Changing a nanobody against a DUF1795 domain-containing protein

The target was a DUF1795 domain-containing protein from Sphingomonadaceae: MIHTASGFRFPAQVAGFTRMKERGSDPSGEYVAIGYERQIGQDDQIIVRIAIVHLVDMTAAEHYTIMKSVAMSHFSAVSVLSETRFSIGGQPDIPGYRGVFAGERGDHSWRFSLTTVDFGFWDGRLASAYPAGRAREAESALDGLLSAFRWQRPVTRVE

The starting nanobody, numbered sequentially along its chain, was: QVQLVESGGGLVQAGGSLRLSCAASGFTFNIYRMGWYRQAPGKEREFVAAINWSDGSTYYADSVKGRFTISRDNAKNTVYLQMNSLKPEDTAVYYCAVVKQFGDDIFFFIPYWGQGTQVTVSS

A model of the two together, with the target as the first chain:
């Protein structure tokens, strides 16, 4: 699947993840979001939502800061497990910002991961929440996705 | 097109108060939340306060709890930040932010912010 405005490609399968039918987009083509799912353990799965979005006058670090506050508000007793800057390999250096957090929701302990990626005109965003008891497998699967996803730099403008 | 216009910044002595406001225009609908971020010279932009548009739930950074109050006027698409007991460390450019939601999925958010308003707290 291709996001027309950016030329960004969403493969049907990557790193053991399968593209879901669920997606969001706006009529202007300024954003698209696609869900990916993968089985972890015997009866659990991880869902990752990947968005490509154009943000006016906002850096990927600022994008991360706003979305962090949004994500944290869905949980109680939130703690920061890690926050890092990184570069996605296999392509020209593409900077990213990643946080991993712990929190409580309902009667369960969760972790959630948030990543923003600076493609220039476009930002990428990856978001996932998963049970704390599956964190090792889920985070390993997320790392595999980040490594194997073909992070092609989108076109710099919408025609 | 989305536009955010901040106002109410200025110079105030420590212990004083200011009230910021931010009017949003150009929206087609589906505001999820509005809020305030601030940036001091040489520092990264940080969260201050936010209010959810649907139910009025509020969120505050620990550094401002008990001193700042966020409120809204839904009819005017306007958010307010009442800042009391101001300290020199509250000196920053304050940015209004809005998060727009597309569809029903809680992960389909688009953030925007304004040009900022300067707040200076003298000792």
């Amino acid at each position: 699947m291709i996001h027309t405005a950016s030329g960004f490609r969403f493969p049907a399968q990557v790193a053991g993840f399968t593209r879901m039918k669920e997606r969001g987009s706006d009529p202007s083509g300024e954003y698209v979001a696609i869900g990916y799912e993968r089985q972890i353990g015997q009866d659990d799965q991880i869902i990752v939502r990947i968005a490509i979005v154009h943000l006016v006058d906002m850096t990927a670090a600022e994008h991360y800061t706003i979305m962090k506050s949004v994500a944290m508000s869905h949980f109680s007793a939130v703690s920061v497990l890690s926050e890092t800057r990184f570069s996605i390999g296999g392509q020209p250096d593409i900077p990213g910002y990643r946080g991993v957090f712990a929190g409580e929701r309902g009667d369960h302990s969760w972790r959630f991961s948030l990543t923003t990626v600076d493609f220039g005109f476009w930002d990428g965003r990856l978001a996932s929440a998963y049970p704390a008891g599956r964190a090792r497998e889920a985070e390993s699967a997320l790392d595999g996705l980040l490594s194997a996803f073909r992070w092609q730099r989108p076109v710099t403008r919408v025609e | 097109q989305v536009q955010l216009v901040e106002s109410g910044g200025g110079l105030v002595q420590a212990g004083g108060s200011l009230r910021l406001s931010c009017a949003a225009s150009g929206f087609t609908f589906n505001i999820y939340r509005m809020g305030w971020y601030r940036q001091a010279p040489g520092k990264e932009r940080e969260f201050v306060a936010a209010i959810n548009w649907s139910d009025g739930s509020t969120y505050y950074a620990d550094s401002v709890k008990g001193r700042f109050t966020i409120s809204r006027d839904n009819a005017k698409n306007t958010v307010y930040l009442q800042m009391n007991s101001l300290k020199p460390e509250d000196t920053a450019v304050y940015y209004c932010a809005v998060v727009k939601q597309f569809g029903d999925d809680i992960f389909f958010f688009i953030p925007y912010w304004g040009q900022g308003t300067q707040v200076t707290v003298s000792s």

Every structure and every verdict on binding here came from prediction, and none from measurement.

1. The first candidate made one change to the binder: methionine in place of Tyr112. The predicted outcome for binding was essentially no change. In the binder's CDR3 loop, tyrosine had only grazed the target's Met58, and methionine did the same, so there was probably little to gain or lose. The starting design remained the running best.

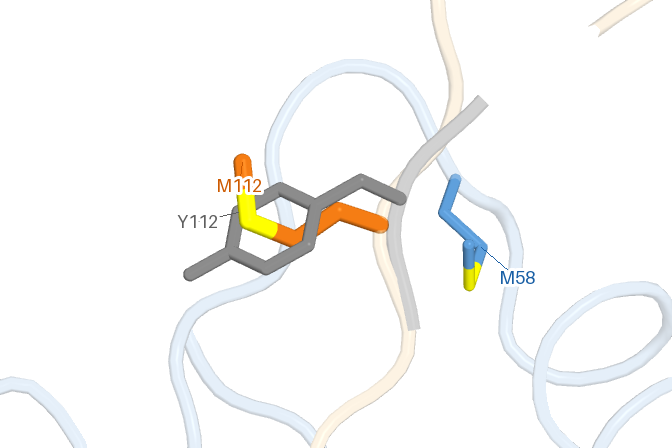
Methionine in place of Tyr112 near target Met58, with the old side chain gray, the new one orange and the target's residues blue. Each close-up shows one of several predicted models, with close polar atoms joined by dashes; the text goes by what most predictions agree on, which may be fewer bonds.

2. With phenylalanine swapped in for Val99, the nanobody ended up a much weaker predicted binder. This CDR3 valine had rested against Val70 on a target helix. The candidate could not be placed reliably on the target, perhaps because the ring needed more room than the site offered. Valine stayed.

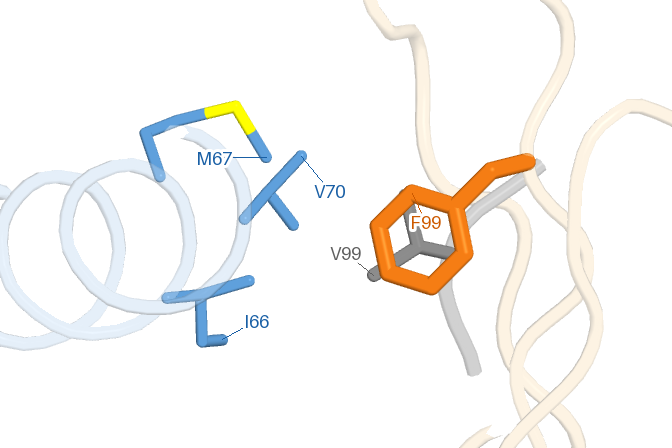
Phenylalanine in place of Val99, with target Ile66, Met67 and Val70.

3. After tyrosine went in place of Phe102, valine in place of Ile106 and glutamate in place of Pro111, predicted binding deteriorated sharply. Phe102 had lain against the target's Asp26 and Tyr31, and Ile106 against its His74. Pro111 had nestled among target Leu55, Met58, His63, Ile66 and Met67. Burying a charge in that mostly hydrophobic patch was a plausible cost, but with three changes and no trustworthy structure, none could be singled out.

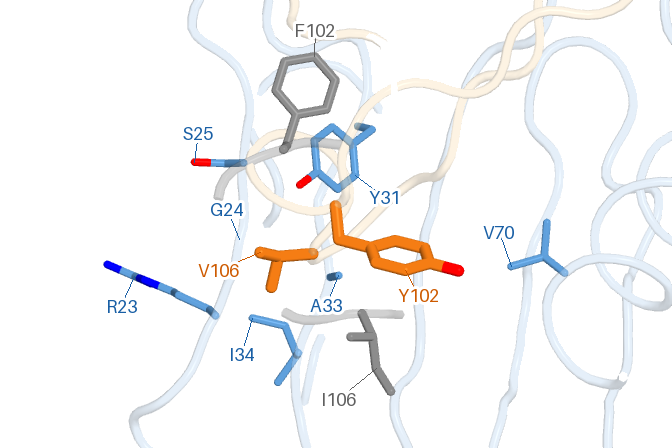
Tyrosine in place of Phe102 and valine in place of Ile106, laid onto the earlier design's pose, with target residues including Gly24, Tyr31 and Val70.

4. As far as predicted binding went, glutamine in place of Phe109 was detrimental. This CDR3 residue had packed against the target's Met67 and Val70 and made a backbone hydrogen bond to its Arg125. The new contacts were uncertain. Losing the ring may have mattered in this setting, or the long, polar glutamine may itself have fitted poorly.

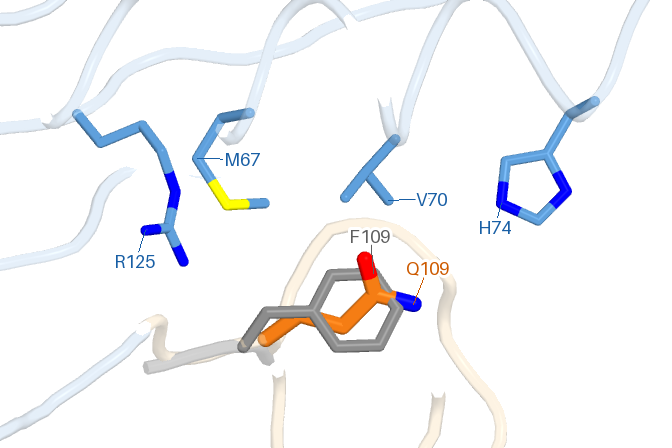
Glutamine in place of Phe109, with target Met67, Val70, His74 and Arg125.

5. Next came lysine in place of Arg33, arginine in place of Phe109 and isoleucine in place of Pro111: predicted binding went far down. Arg33, in CDR1, had touched the target's Val70 and hydrogen-bonded to its Ser73, while the other two residues had both met its Met67. No dependable arrangement emerged. Disturbing several contacts along one helix, with a new charge beside hydrophobic side chains, may have been too much.

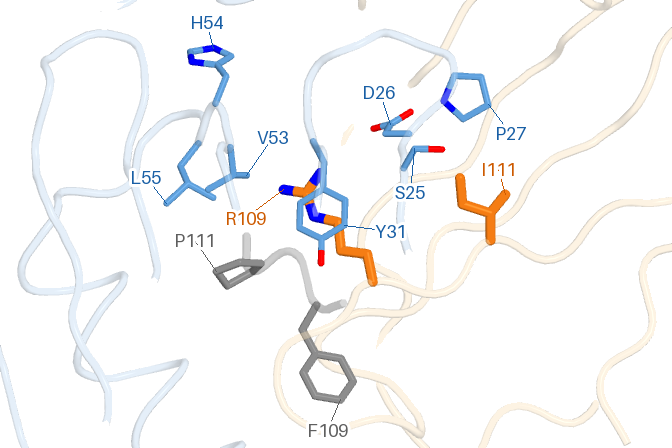
Arginine in place of Phe109 and isoleucine in place of Pro111, with target residues including Asp26, Tyr31, Val53 and Leu55.

6. Three changes were made together: lysine in place of Arg33, tyrosine in place of Phe102 and phenylalanine in place of Ile106. The predicted outcome was a decline. The original residues had reached the target's Val70, Ser73 and His74 on the helix, and its Asp26 and Tyr31 on the strands. Although the changes were chemically modest, the candidate's position was left unresolved, and so was the cause.

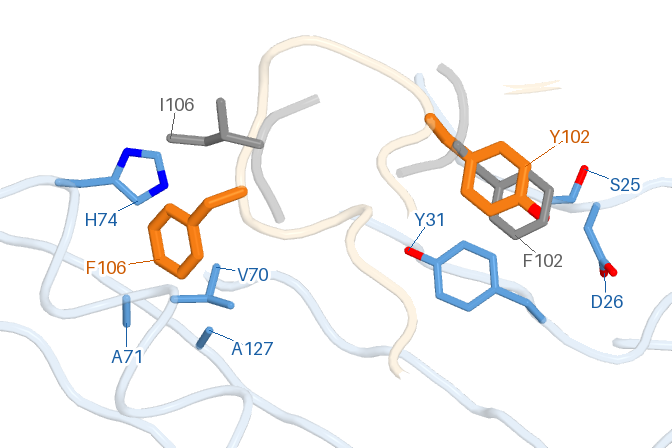
Tyrosine in place of Phe102 and phenylalanine in place of Ile106, with target residues including Asp26, Tyr31, Val70 and His74.

7. With serine in place of Ala97, leucine in place of Phe109 and arginine in place of Pro111, the nanobody ended up a weaker predicted binder. Ala97 had only brushed the target's Ile66, whereas the other two had sat against its hydrophobic surface around Met67. A long, charged arginine seemed ill suited to the proline's spot, but there was no reliable complex to confirm that. The running best was still the starting design.

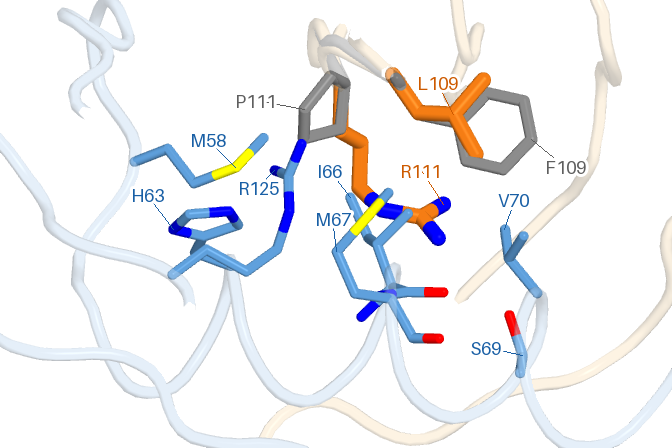
Arginine in place of Pro111 and leucine in place of Phe109, laid onto the earlier design's pose, with target residues including Met58, Ile66, Met67 and Val70.

8. Predicted binding after glutamine went in place of Arg33 improved greatly. Arginine had leaned on the target's Val70 and hydrogen-bonded to its Ser73; glutamine merely skimmed those residues and Ser69. The gains appeared nearby: binder Tyr32 now packed against target Val70, and binder Tyr59 hydrogen-bonded to the backbone of target Ser73. A shorter, neutral side chain may have let its neighbours settle against the helix. This candidate became the running best.

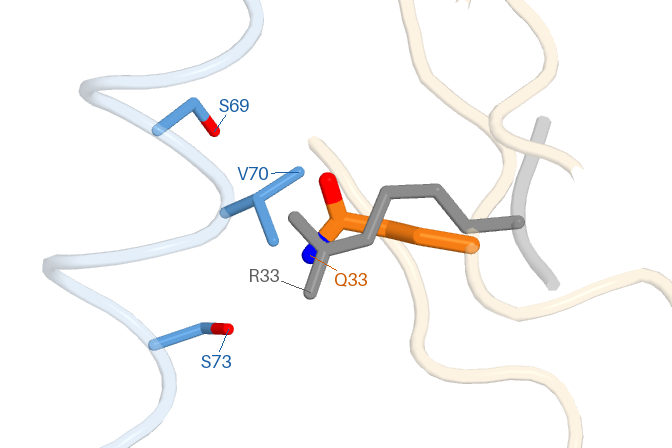
Glutamine in place of Arg33, with target Ser69, Val70 and Ser73.

9. For predicted binding, tyrosine in place of Asn52 was strongly detrimental. This CDR2 asparagine had scarcely reached the target's Ser73, while tyrosine both packed against it and hydrogen-bonded to it. However, binder Tyr59 lost its bond to that serine's backbone, and binder Phe102 came off target Tyr31. The bulky ring apparently bought its contacts at the expense of the wider fit.

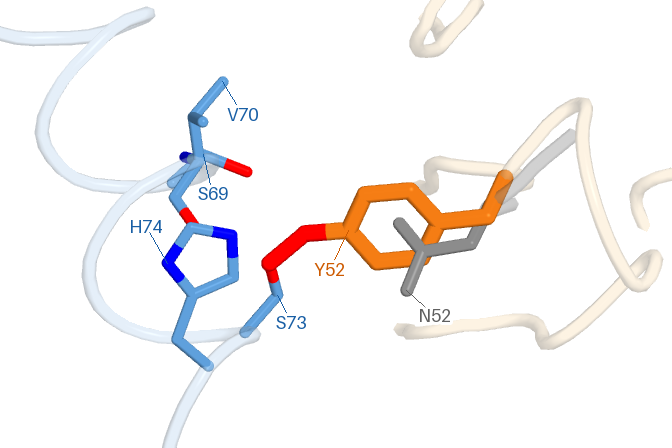
Tyrosine in place of Asn52, with target Ser69, Val70, Ser73 and His74.

10. As for leucine in place of Asn52, predicted binding went down. Leucine made fuller contact with the target's Ser73 than asparagine had, so the contacts alone did not explain the decline. A small polar side chain may simply have suited this spot better, and asparagine was kept.

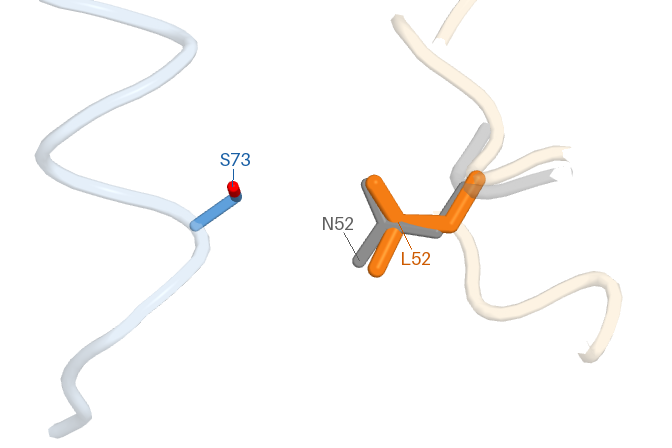
Leucine in place of Asn52, beside target Ser73.

11. Three changes were made in CDR3: tyrosine in place of Phe102, proline in place of Ile106 and threonine in place of Phe109. The predicted outcome was an improvement. The ring at 102 shifted from the target's Gly24, Ser25 and Tyr31 to its Asp26, and position 106 had no lasting contact before or after. Threonine gave up the packing against target Met67, Val70 and His74 but kept the backbone hydrogen bond to Arg125. Elsewhere, binder Asn52 gained a hydrogen bond to target Ser73, binder Ile110 reached target Val53, and binder Tyr59 traded its bond to the Ser73 backbone for contact with target Met72. The loop may have found a better shape, though no single change could take the credit. All three passed into the running best.

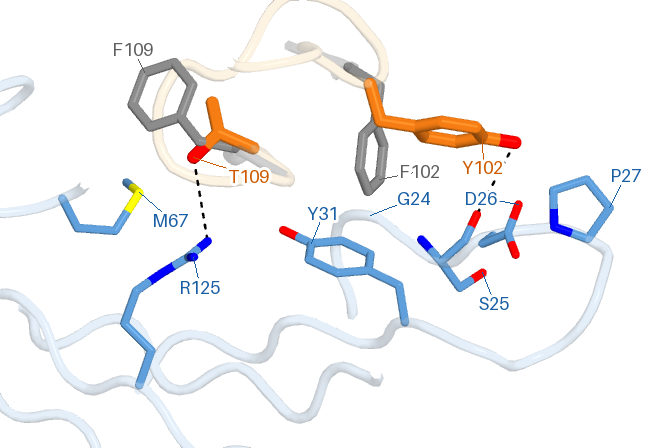
Threonine in place of Phe109 and tyrosine in place of Phe102, with target residues including Asp26, Tyr31, Met67 and Arg125.

12. With leucine in place of Val99, valine in place of Thr109 and serine in place of Pro111, the nanobody ended up a far weaker predicted binder. Val99 had lightly touched the target's Ile66 and Val70, Thr109 had bonded through the backbone to its Arg125, and Pro111 had covered its Leu55, Met58, Ile66 and Met67. The new complex was too uncertain to read. Losing proline's rigidity and nonpolar surface was one possible cause, as were the extra bulk at 99 and the missing hydroxyl at 109.

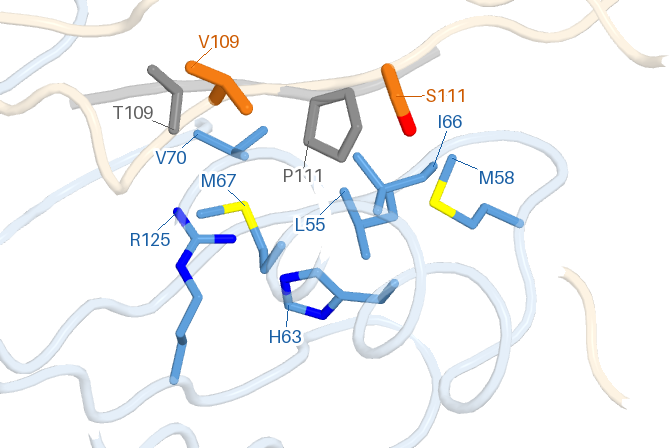
Serine in place of Pro111 and valine in place of Thr109, with target residues including Leu55, Met58, Ile66, Met67 and Arg125.

13. When tyrosine went in place of Asn52 again, now alongside the altered CDR3, predicted binding deteriorated steeply. Asparagine had been hydrogen-bonding to the target's Ser73, and tyrosine held no consistent contact. Binder Gln33 also lost a hydrogen bond to that serine, and binder Tyr59 left target Met72. A new salt bridge between binder Glu44 and target Arg85 apparently could not make up for the disruption along the helix.

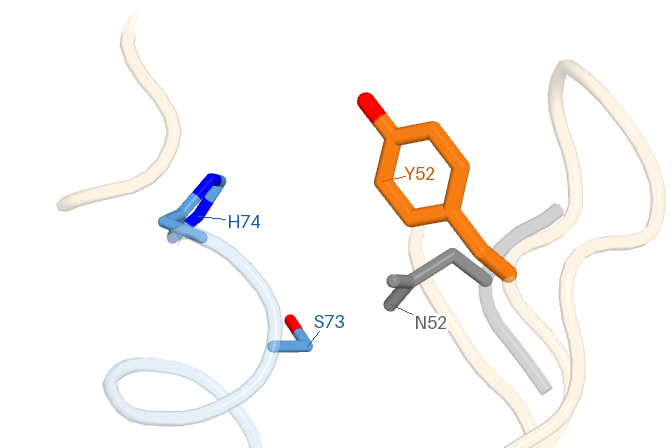
Tyrosine in place of Asn52, with target Ser73 and His74.

14. As far as predicted binding went, arginine in place of Tyr59 was about neutral. This CDR2 tyrosine had lain against the target's Met72 and Ser73; arginine kept the Met72 contact and hydrogen-bonded to target Ser69. That serine gained a bond from binder Gln33 but lost one from binder Tyr37, while binder Tyr102 picked up target Tyr31. The exchanges seemed to cancel, and the running best kept its tyrosine.

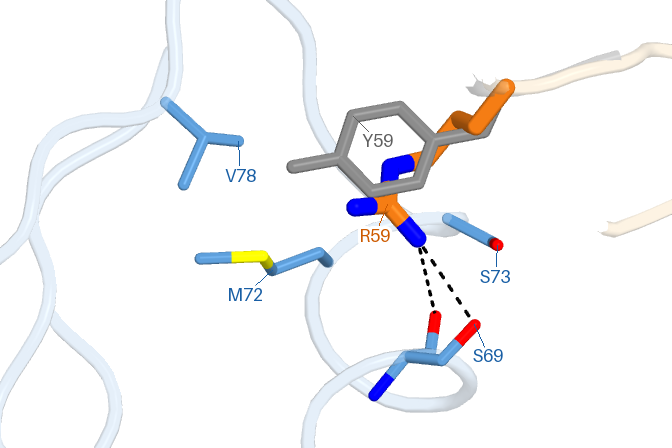
Arginine in place of Tyr59, with target Ser69, Met72, Ser73 and Val78.

15. Then came phenylalanine in place of Tyr32, serine in place of Phe108 and glutamate in place of Pro111: predicted binding fell a long way. Tyr32 had packed against the target's Val70 and His74, hydrogen-bonding to the latter, and Phe108 had spread over its Arg23, Gly24, Tyr31 and Ala33. The candidate removed a hydroxyl and a large ring, and put a charge where proline had met the hydrophobic patch. Any of these could have hurt, and no credible structure was available to separate them.

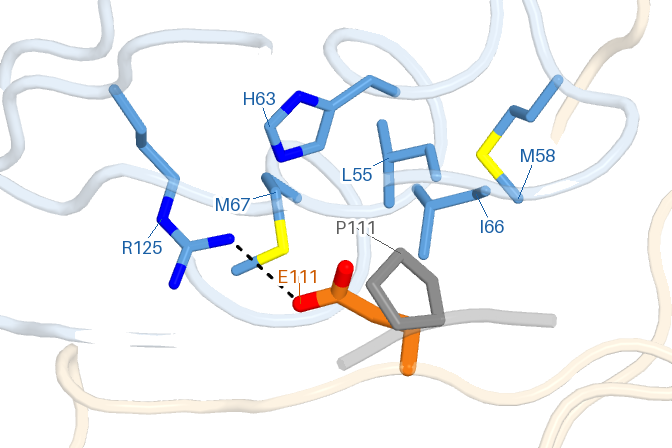
Glutamate in place of Pro111, with target residues including Leu55, Met58, Ile66 and Met67.

16. A single change was made to the binder: arginine in place of Ile110. The predicted outcome was an improvement. Arginine preserved isoleucine's packing against the target's Tyr31 and Val53, added salt bridges to its Asp26 and Glu30, and hydrogen-bonded to the backbone of its His54. The hydrocarbon stem probably did isoleucine's job while the charged tip reached the acids. Binder Lys100 and Glu44 also formed salt bridges with target Asp26 and Arg85, respectively, and binder Tyr59 returned from target Met72 to its bond with the Ser73 backbone. The cost included hydrogen bonds from binder Asn52 to target Ser73 and from binder Phe107 to target Arg125. This candidate became the running best.

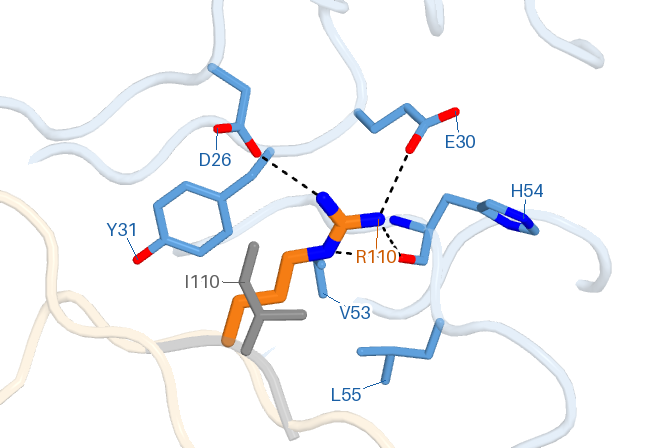
Arginine in place of Ile110, with target residues including Asp26, Glu30, Tyr31, Val53 and His54.

17. With leucine in place of Gln33, tyrosine in place of Asn52 and glutamine in place of Asp105, the nanobody ended up a weaker predicted binder. Leucine still met the target's Val70 but lacked the hydrogen bond to its Ser73, and the faint contact at 52 moved from target Ser73 to His74. Glutamine at 105 removed a like charge near target Glu22 but also the salt bridge to target Arg49. The lost polar contacts may have contributed, though tyrosine at 52 had already been harmful alone. None of these changes was kept.

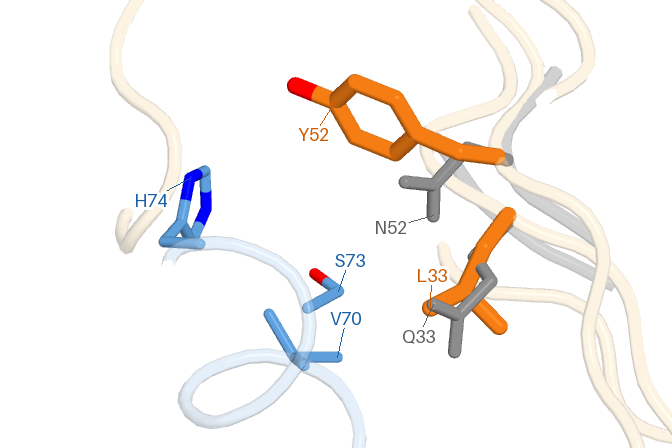
Leucine in place of Gln33 and tyrosine in place of Asn52, with target Val70, Ser73 and His74.

The best design overall was candidate 16, carrying Gln33, Tyr102, Pro106, Thr109 and Arg110. Its interface was modelled with confidence, and it was predicted to bind far better than the start. Its sequence was: QVQLVESGGGLVQAGGSLRLSCAASGFTFNIYQMGWYRQAPGKEREFVAAINWSDGSTYYADSVKGRFTISRDNAKNTVYLQMNSLKPEDTAVYYCAVVKQYGDDPFFTRPYWGQGTQVTVSS

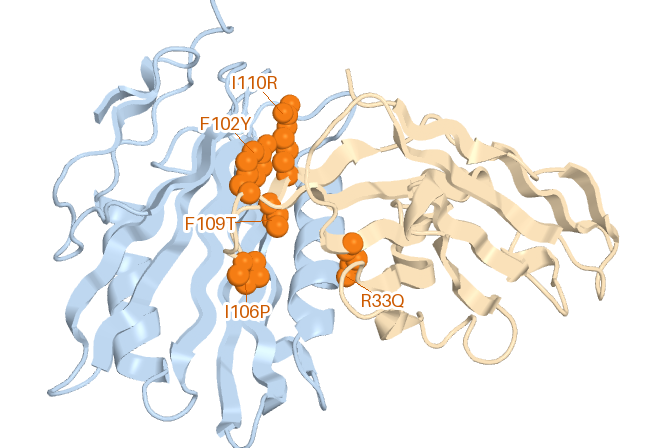
The whole final complex, with the target pale blue, the binder pale orange and the side chains that differ from the start as orange spheres.

So what did this target want? At its hydrophobic patch around Met58 and Ile66, the predictions favored designs keeping the binder's compact Pro111, with Trp113 alongside. Across the target's strands, the best design laid the rings of Tyr102, Phe107 and Phe108 and paired Asp105 with target Arg49. Binder position 110 did better with a long, positive side chain that could both pack and reach target Asp26 and Glu30. Position 109 could do without a ring, at least as threonine with its companion changes, while keeping the backbone bond to target Arg125.

Along the target's helix, the predictions favored modest side chains on the binder: neutral, polar Gln33 and Asn52 near target Ser73, and small, hydrophobic Val99 against target Val70. The binder's aromatic Tyr32, Tyr37 and Phe47 lined the same helix, and position 59 accepted tyrosine or arginine. Its framework Glu44 and Arg45, never varied, supplied salt bridges to target Arg85 and Glu62.

The predictions argued against phenylalanine at binder position 99, tyrosine or leucine at 52, and glutamine at 109. Every candidate that replaced Pro111 also fared worse, although that position was never changed alone. They favored changes that left the whole interface fitting well, even when the changed residue itself touched the target less.